# Mutations in a minibinder against deoxycytidylate deaminase

The target was deoxycytidylate deaminase.

Target sequence: CSESARRETAKNRTHGEGETKKRQGYLEWPEYFMAVAFLSAQRSKDPSSQVGACIVNQENKIVGIGYNGMPNGCDDDLLPWSRSADNKLDTKYPYVCHAELNAIMNKNSADVKGCTMYVALFPCNECAKLIIQAGIKDVIYLSDKYHDTPEMTASRRLLNLAVTKQLIVPIDFNSIGKK

Starting binder sequence: RGMLALLLRIFERQVDQYLGMSDDDDPEDIENVLVNVQFAAYLMEKVIPQVREDGDSEFGDEVERAIARNMRAVRAR

Backbone model:
Amino acid sequence: CSESARRETAKNRTHGEGETKKRQGYLEWPEYFMAVAFLSAQRSKDPSSQVGACIVNQENKIVGIGYNGMPNGCDDDLLPWSRSADNKLDTKYPYVCHAELNAIMNKNSADVKGCTMYVALFPCNECAKLIIQAGIKDVIYLSDKYHDTPEMTASRRLLNLAVTKQLIVPIDFNSIGKK
Amino acid sequence: RGMLALLLRIFERQVDQYLGMSDDDDPEDIENVLVNVQFAAYLMEKVIPQVREDGDSEFGDEVERAIARNMRAVRAR
Repeated sequence: CSESARRETAKNRTHGEGETKKRQGYLEWPEYFMAVAFLSAQRSKDPSSQVGACIVNQENKIVGIGYNGMPNGCDDDLLPWSRSADNKLDTKYPYVCHAELNAIMNKNSADVKGCTMYVALFPCNECAKLIIQAGIKDVIYLSDKYHDTPEMTASRRLLNLAVTKQLIVPIDFNSIGKK
Repeated sequence: RGMLALLLRIFERQVDQYLGMSDDDDPEDIENVLVNVQFAAYLMEKVIPQVREDGDSEFGDEVERAIARNMRAVRAR
């Protein structure tokens, strides 16, 4: 932080601007909705990956929230949570629902046409198909560092054709906590 | 103060999960947990100035040190 920035802050305090002006540092809408998706992920019982998704309409109202987990009505004490096993039926993958699917299916509105989905990682190809067919207009994400698998290439192609917005919030991993 | 404490708890849990993962884990799972760690830290850094302004500088400093310590461990991976 520069000396100029410190001096400007001091001046603002001495003029009492905090008492007459709106608070600074509030979460902007994209940060807020991503934080909602993040908190939703914290409900996940998946020991390997906790993912959340938040769907928002054009009036900035949340219309769907989801996290990854077993399907409704399926006792998750009776299904496997492991990532690998000799038999693929003893892993979580045939059973677990992605956060994107659950957010769409748990919607609090007649549909999600024209809405924006917030999710931390770029969706997989299967979720991309669901997002498109649900009529979601924009997908906002933090990271697309998942490697160049055919599945992710397909997902990018599908979403580039059908969805109009991508937002990458730059997180400077090397600067966080260096003070 | 309550929001920062909640974020810190979540952050430390996600850090512990990330540091316990290995090359045998699914790369997508690893990246997801890392993104959760990074985003929790990001949110905490946005909240800390307000906590200090509200007069709880000791807690703000404590959280800042916790972020620094944990992020050093995360980057070492």

All structures and binding outcomes described here were computed by a model, and none was measured experimentally.

## Step 1: F39T/E45L/E64D

In the starting design, binder F39 on helix 2 lay against target M34, A35, F38 and L142. Binder E45 contacted target I176 and hydrogen-bonded to the G177 backbone, while binder E64 on helix 3 formed a salt bridge with target K179.

F39T/E45L/E64D was predicted to destabilize the complex greatly, and the starting design remained the baseline. The mutant could not be placed reliably on the target. Removing a large ring from a hydrophobic patch was a plausible cause, but the mutations were not separated here.

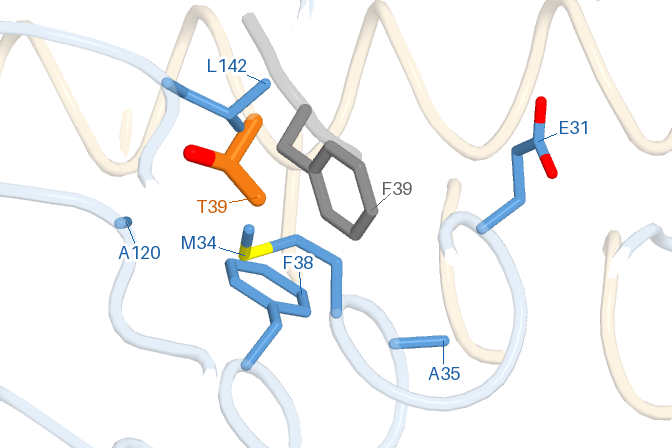
F39T is shown near target M34, A35, F38 and L142, with the old side chain in gray, the new one in orange and target residues in blue. Each close-up shows one of several predicted models, with close polar atoms joined by dashes; a bond that most other predictions lack is treated as absent in the text.

## Step 2: D24Q/K46R/R75Q

Binder D24, in a loop, only grazed target R83. On helix 2, binder K46 touched target L27 and formed a salt bridge with target E31. On helix 3, binder R75 hydrogen-bonded to the target backbone at F173, N174 and I176.

Predicted stability was essentially unchanged by D24Q/K46R/R75Q, which was not kept. Q24 remained marginal, and R46 retained the salt bridge while adding hydrogen bonds to the backbone of target G25 and Y26. Q75 lost the arginine's hydrogen bonds, and binder D29 lost its salt bridge with target K92. The gains and losses may have offset each other.

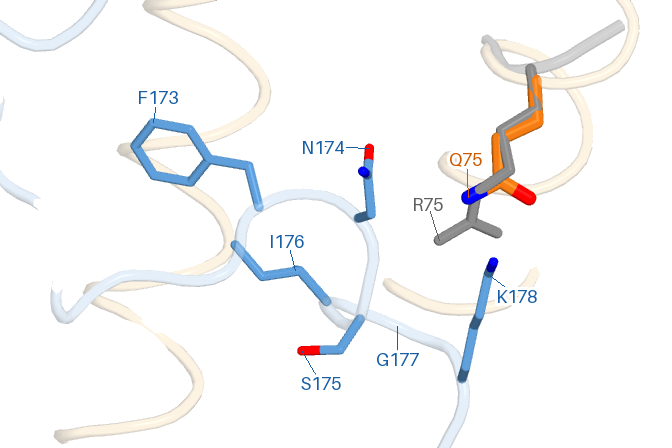
R75Q is shown beside the target segment from F173 to K178.

## Step 3: D25E/D29S/N32R

Binder D25, in the loop before helix 2, paired with target R83, and binder D29 paired with target K92 while touching S49. Binder N32 hydrogen-bonded to target S49 and the Q50 backbone and rested against L121.

D25E/D29S/N32R was predicted to destabilize the complex and was discarded. E25 preserved its salt bridge, but S29 made only glancing contacts. R32 reached target V51 and kept S49 and L121, yet lost the bond to Q50. Binder E31 also lost its hydrogen bond to the target K145 backbone. The thinner polar network probably contributed, although no single mutation could be blamed.

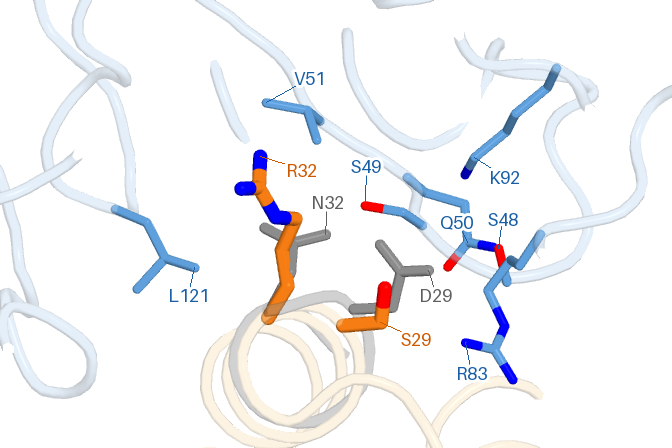
N32R and D29S are shown with target S49, Q50, V51, K92 and L121.

## Step 4: E64D

E64D, now made alone, shortened the acidic binder side chain that lay against target K179 and formed a salt bridge with it.

The mutation was predicted neither to stabilize nor to destabilize the complex, so the baseline stood. D64 scarcely reached the lysine, which suggested that this salt bridge contributed little and that E64D was unlikely to explain step 1.

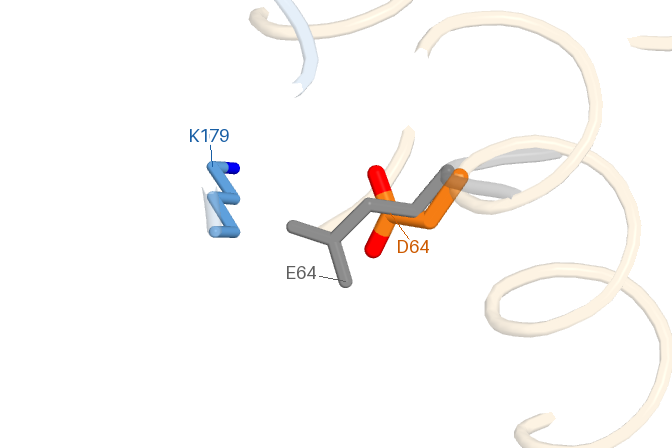
E64D is shown with target K179.

## Step 5: L43F

Binder L43 on helix 2 sat against target A35 and F38. L43F replaced its branched side chain with a larger, flat ring.

The model predicted a destabilized complex, and leucine was retained. F43 touched target L27 and A35 but no longer met F38. The ring apparently fitted this hydrophobic surface less well than leucine did.

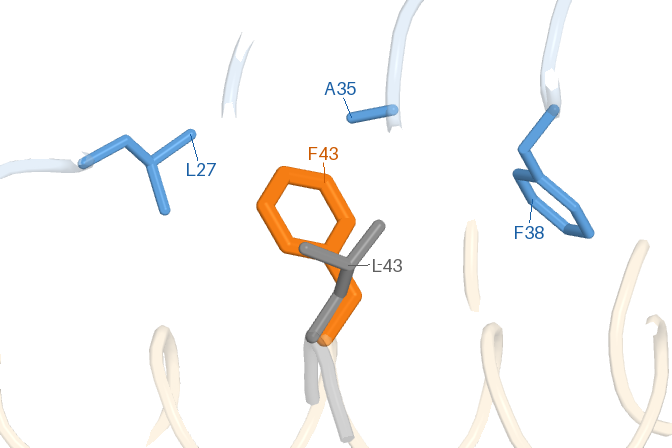
L43F is shown with target L27, A35 and F38.

## Step 6: Y42F

Binder Y42 on helix 2 formed a hydrogen bond with target E31. Y42F removed the hydroxyl and left the aromatic ring.

This mutation was predicted to stabilize the complex and entered the baseline. F42 lay against target E31 and I171, and binder F39 gained contact with target F173. Binder D29 lost its salt bridge with target K92, and binder R75 lost its packing against target N174. Better nonpolar packing probably outweighed the missing hydrogen bond, since such bonds often yield little where they compete with water.

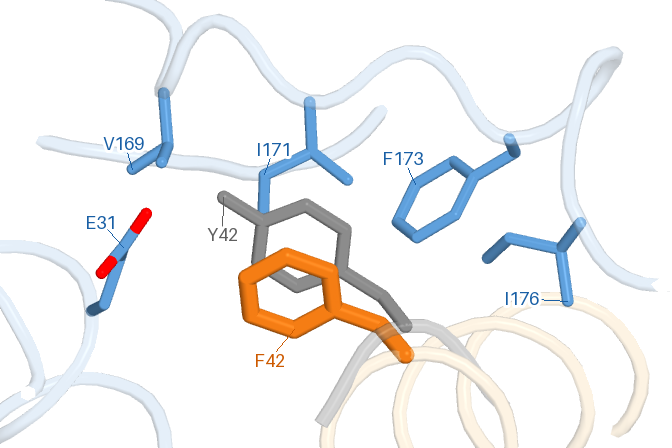
Y42F is shown with target E31, V169, I171, F173 and I176.

## Step 7: I10Y/A41V/E64I

Binder I10 on helix 1 contacted target F38 and Q42, binder A41 on helix 2 touched target I176, and binder E64 paired with target K179.

Severe destabilization was predicted for I10Y/A41V/E64I, and the set was dropped. The model found no dependable binding arrangement from which to read new contacts. Added bulk at binder position 10 or 41 may have crowded the interface, but an effect of I64 could not be excluded.

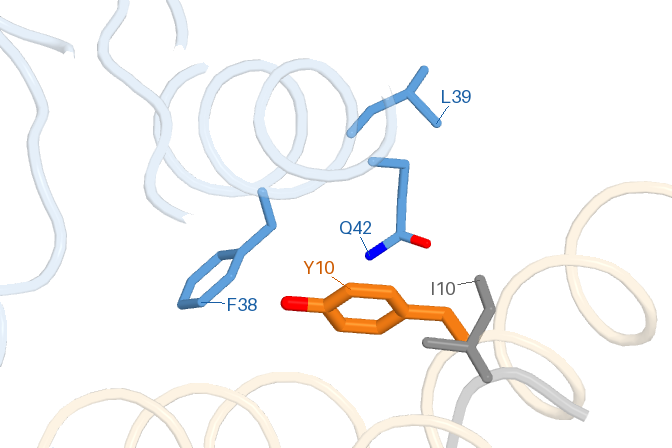
I10Y is shown with target F38, L39 and Q42.

## Step 8: F42V

The ring of binder F42 rested against target E31 and I171. F42V substituted a smaller, beta-branched hydrophobic residue.

The change was predicted to destabilize the complex strongly, so F42 stayed. V42 touched target I171 and I176 but not E31. Despite some new contacts on helix 3, binder F39 lost target F173, and binder Q17 lost its hydrogen bond to target Q50. Hydrophobicity alone therefore seemed insufficient at position 42, where the reach of the ring probably mattered. Valine's lower helix propensity may have added to the cost.

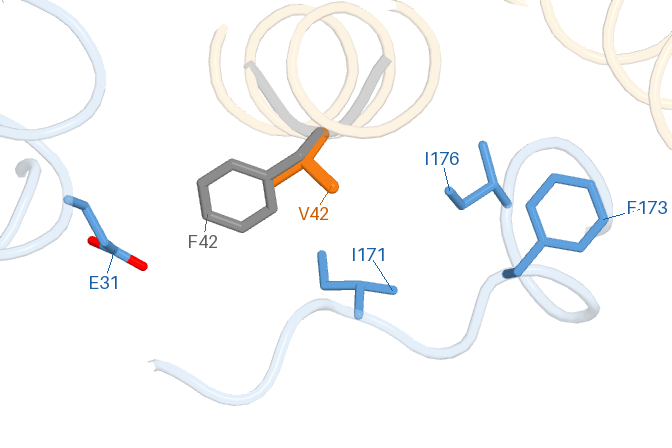
F42V is shown with target E31, I171, F173 and I176.

## Step 9: E64D

E64D was repeated on the baseline carrying Y42F, in which binder E64 still formed a salt bridge with target K179.

The predicted stability of the complex stayed about level, and the mutation was not adopted. D64 had no persistent contact with the target, again implying that the salt bridge was dispensable.

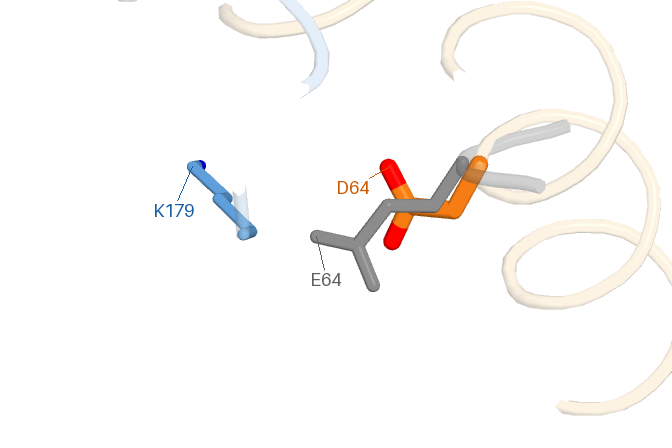
E64D is shown alongside target K179.

## Step 10: F39W

Binder F39 was surrounded by target M34, A35, F38, L142, I171 and F173. F39W enlarged its ring to an indole.

A large destabilization of the complex was predicted, and phenylalanine was kept. W39 retained target M34, A35, F38 and L142 and reached target E31, but lost I171 and F173. Binder V35 also lost contact with target L142. The indole was probably too bulky to settle into this pocket without disturbing its neighbors.

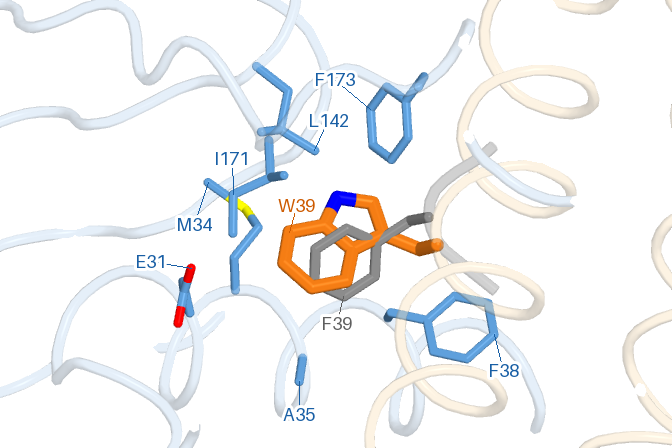
F39W is shown among target E31, M34, A35, F38, L142, I171 and F173.

## Step 11: E28A/V33T/E64D

On helix 2, binder E28 made only slight contact with target L121 and Y146, as did binder V33 with target S48 and Q50. Binder E64 was paired with target K179.

Together, E28A/V33T/E64D were predicted to stabilize the complex, and all were carried forward. A28 brushed target L121, T33 brushed target S48, and D64 had no lasting partner. Target S49 now hydrogen-bonded to binder D29 instead of binder N32, and binder Q17 lost its bond to the target P47 backbone.

Because E64D alone had been neutral, the gain probably involved E28A, V33T or both. Removing a charge near a leucine and placing a hydroxyl near a polar loop were both chemically reasonable, but the contacts offered no clear explanation.

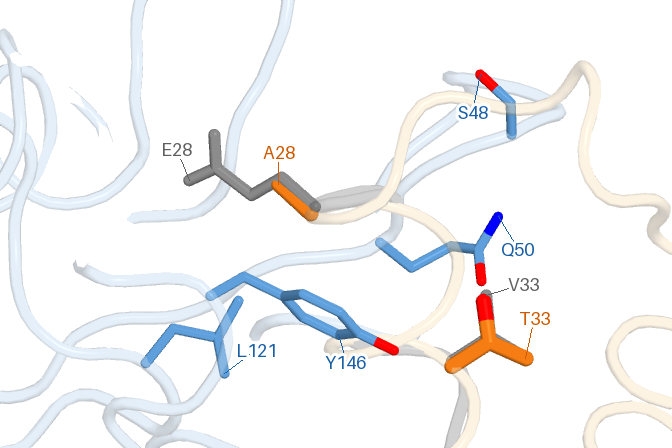
E28A and V33T are shown with target S48, Q50, L121 and Y146.

## Step 12: R1G

Binder R1, at the N terminus, had no sustained contact with the target. R1G removed its positively charged side chain.

The mutation was predicted to stabilize the complex and joined the baseline. G1 likewise stayed clear of the target, while binder E31 gained packing against target S143. The contacts did not explain how the terminal change helped, and the effect was presumably indirect.

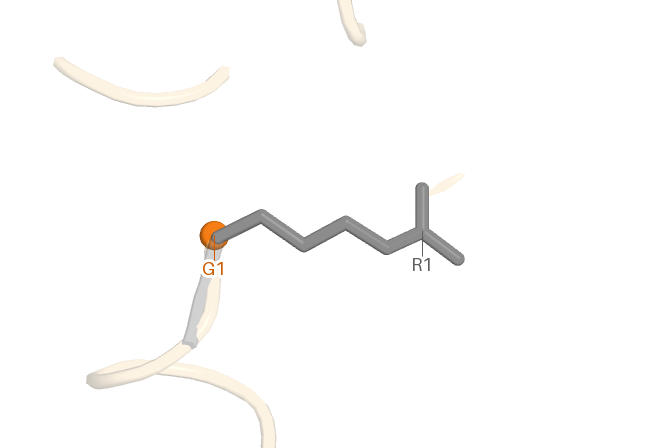
R1G is shown with no target residue near enough to be drawn.

## Step 13: F39M

Binder F39 still occupied the pocket formed by target M34, A35, F38, L142, I171 and F173. F39M exchanged the ring for a flexible nonpolar chain.

The complex was predicted to be about as stable as before, and the baseline kept F39. M39 reached all of these residues except I171. Elsewhere, contacts shifted in both directions: binder Q14 gained a hydrogen bond to target Q42, for example, while binder P27 and E31 lost packing against target Y146. Set beside F39W, this suggested that the pocket depended more on suitable hydrophobic size than on aromaticity.

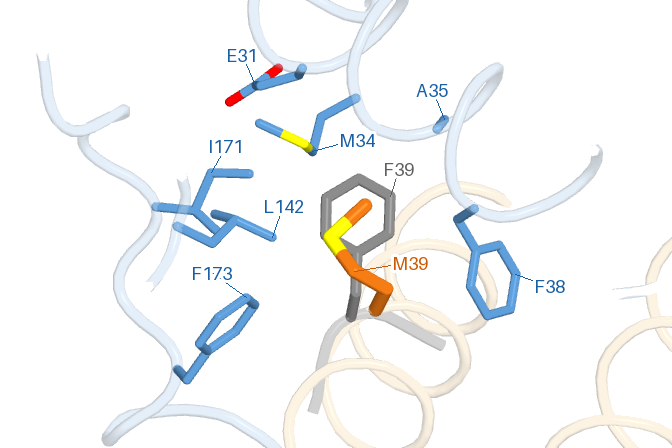
F39M is shown among target M34, A35, F38, L142, I171 and F173.

## Step 14: M71I

In this baseline, binder M71 on helix 3 only skimmed target I176. M71I introduced a shorter, branched side chain.

No appreciable change in stability was predicted, and methionine remained. I71 made fuller contact with target I176, so extra packing at this position appeared to be worth little.

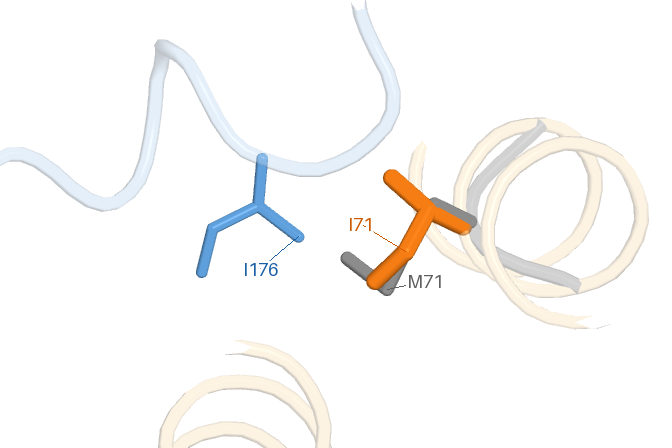
M71I is shown with target I176.

## Step 15: L43V

Binder L43 now contacted target L27, A35 and F38. L43V shortened the side chain by one carbon.

Valine was predicted to destabilize the complex and was not kept. V43 made no consistent contact with the target. Binder E31 also lost target L121, and packing against target Y146 passed from binder P27 to A28. Both substitutions at position 43 had lost target F38, suggesting that leucine had the length and shape to reach it.

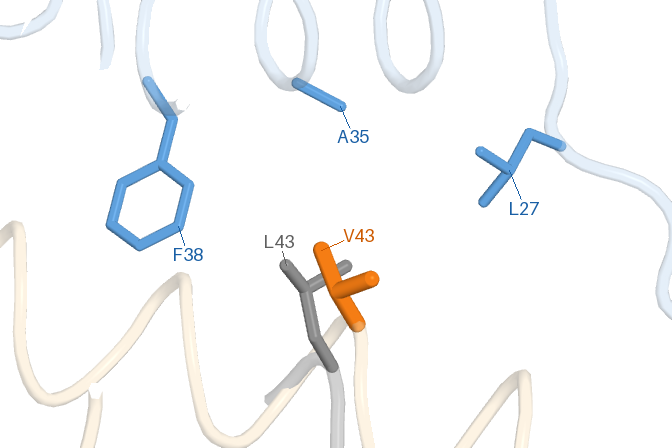
L43V is shown with target L27, A35 and F38.

## Step 16: Q14E/A28Q/F42W

Binder Q14 on helix 1 hydrogen-bonded to target Q50, binder A28 lightly touched target L121 and Y146, and binder F42 lay against target E31 and I171.

Q14E/A28Q/F42W was predicted to destabilize the complex, leaving the baseline unchanged. E14 lost the hydrogen bond, and Q28 made only faint contacts with target L121, Y146 and M152. W42 kept the partners of phenylalanine and added target L27. The lost bond or the larger ring could have been responsible, but none of the mutations was tested alone.

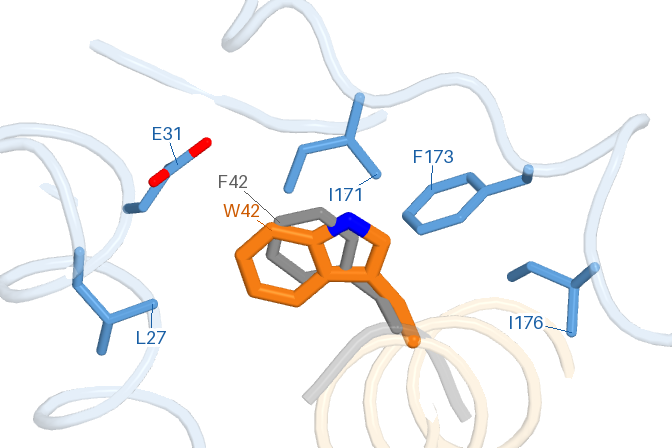
F42W is shown with target L27, E31, I171, F173 and I176.

## The resulting design: R1G/E28A/V33T/Y42F/E64D

The best design was the baseline reached in step 12. It was predicted to form a far more stable complex than the starting design, and its interface was modelled with confidence.

Final binder sequence: GGMLALLLRIFERQVDQYLGMSDDDDPADIENTLVNVQFAAFLMEKVIPQVREDGDSEFGDEVDRAIARNMRAVRAR

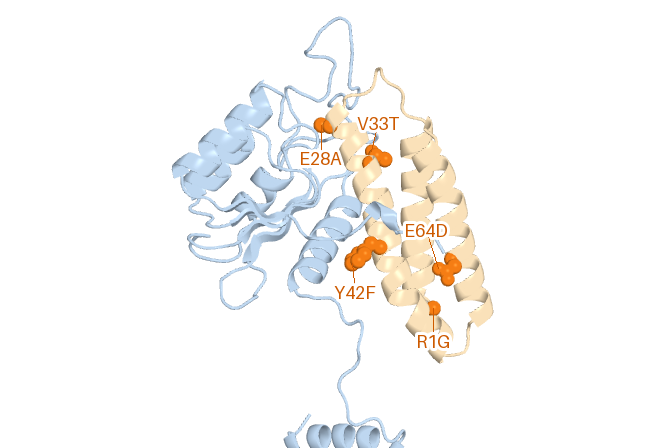
The whole final complex is shown with the target in pale blue, the binder in pale orange and the side chains that differ from the start as orange spheres.

## What the predictions favored

The predictions favored a closely fitted hydrophobic face on binder helix 2, centered on positions 39, 42 and 43. Position 39 accepted phenylalanine or methionine in the pocket around target M34, A35, F38 and L142. Position 42 did best with phenylalanine against target E31 and I171, even though tyrosine offered a hydrogen bond. Position 43 preferred leucine, which reached target F38, a residue also contacted by binder I10, N36 and A40.

Polar contacts flanked this core in the final model. Binder Q14, Q17, D29, N32 and N36 hydrogen-bonded to the target loop from S48 to Q50. Binder E31 bonded to target S143 and the K145 backbone, and binder D25 paired with target R83. Preserving this network appeared favorable, although the evidence came only from combined mutations. Helix 3 seemed more tolerant: M71I was neutral, and the salt bridge from binder position 64 to target K179, present again in the final model, could be lost without predicted cost.

The substitutions to avoid in the binder were tryptophan at 39, valine at 42, and phenylalanine or valine at 43. Threonine at 39 and added bulk at 10 or 41 were also suspect, but were never isolated. Outside the core, the predictions favored glycine at position 1 and the combination of A28, T33 and D64, for reasons the contacts left unresolved.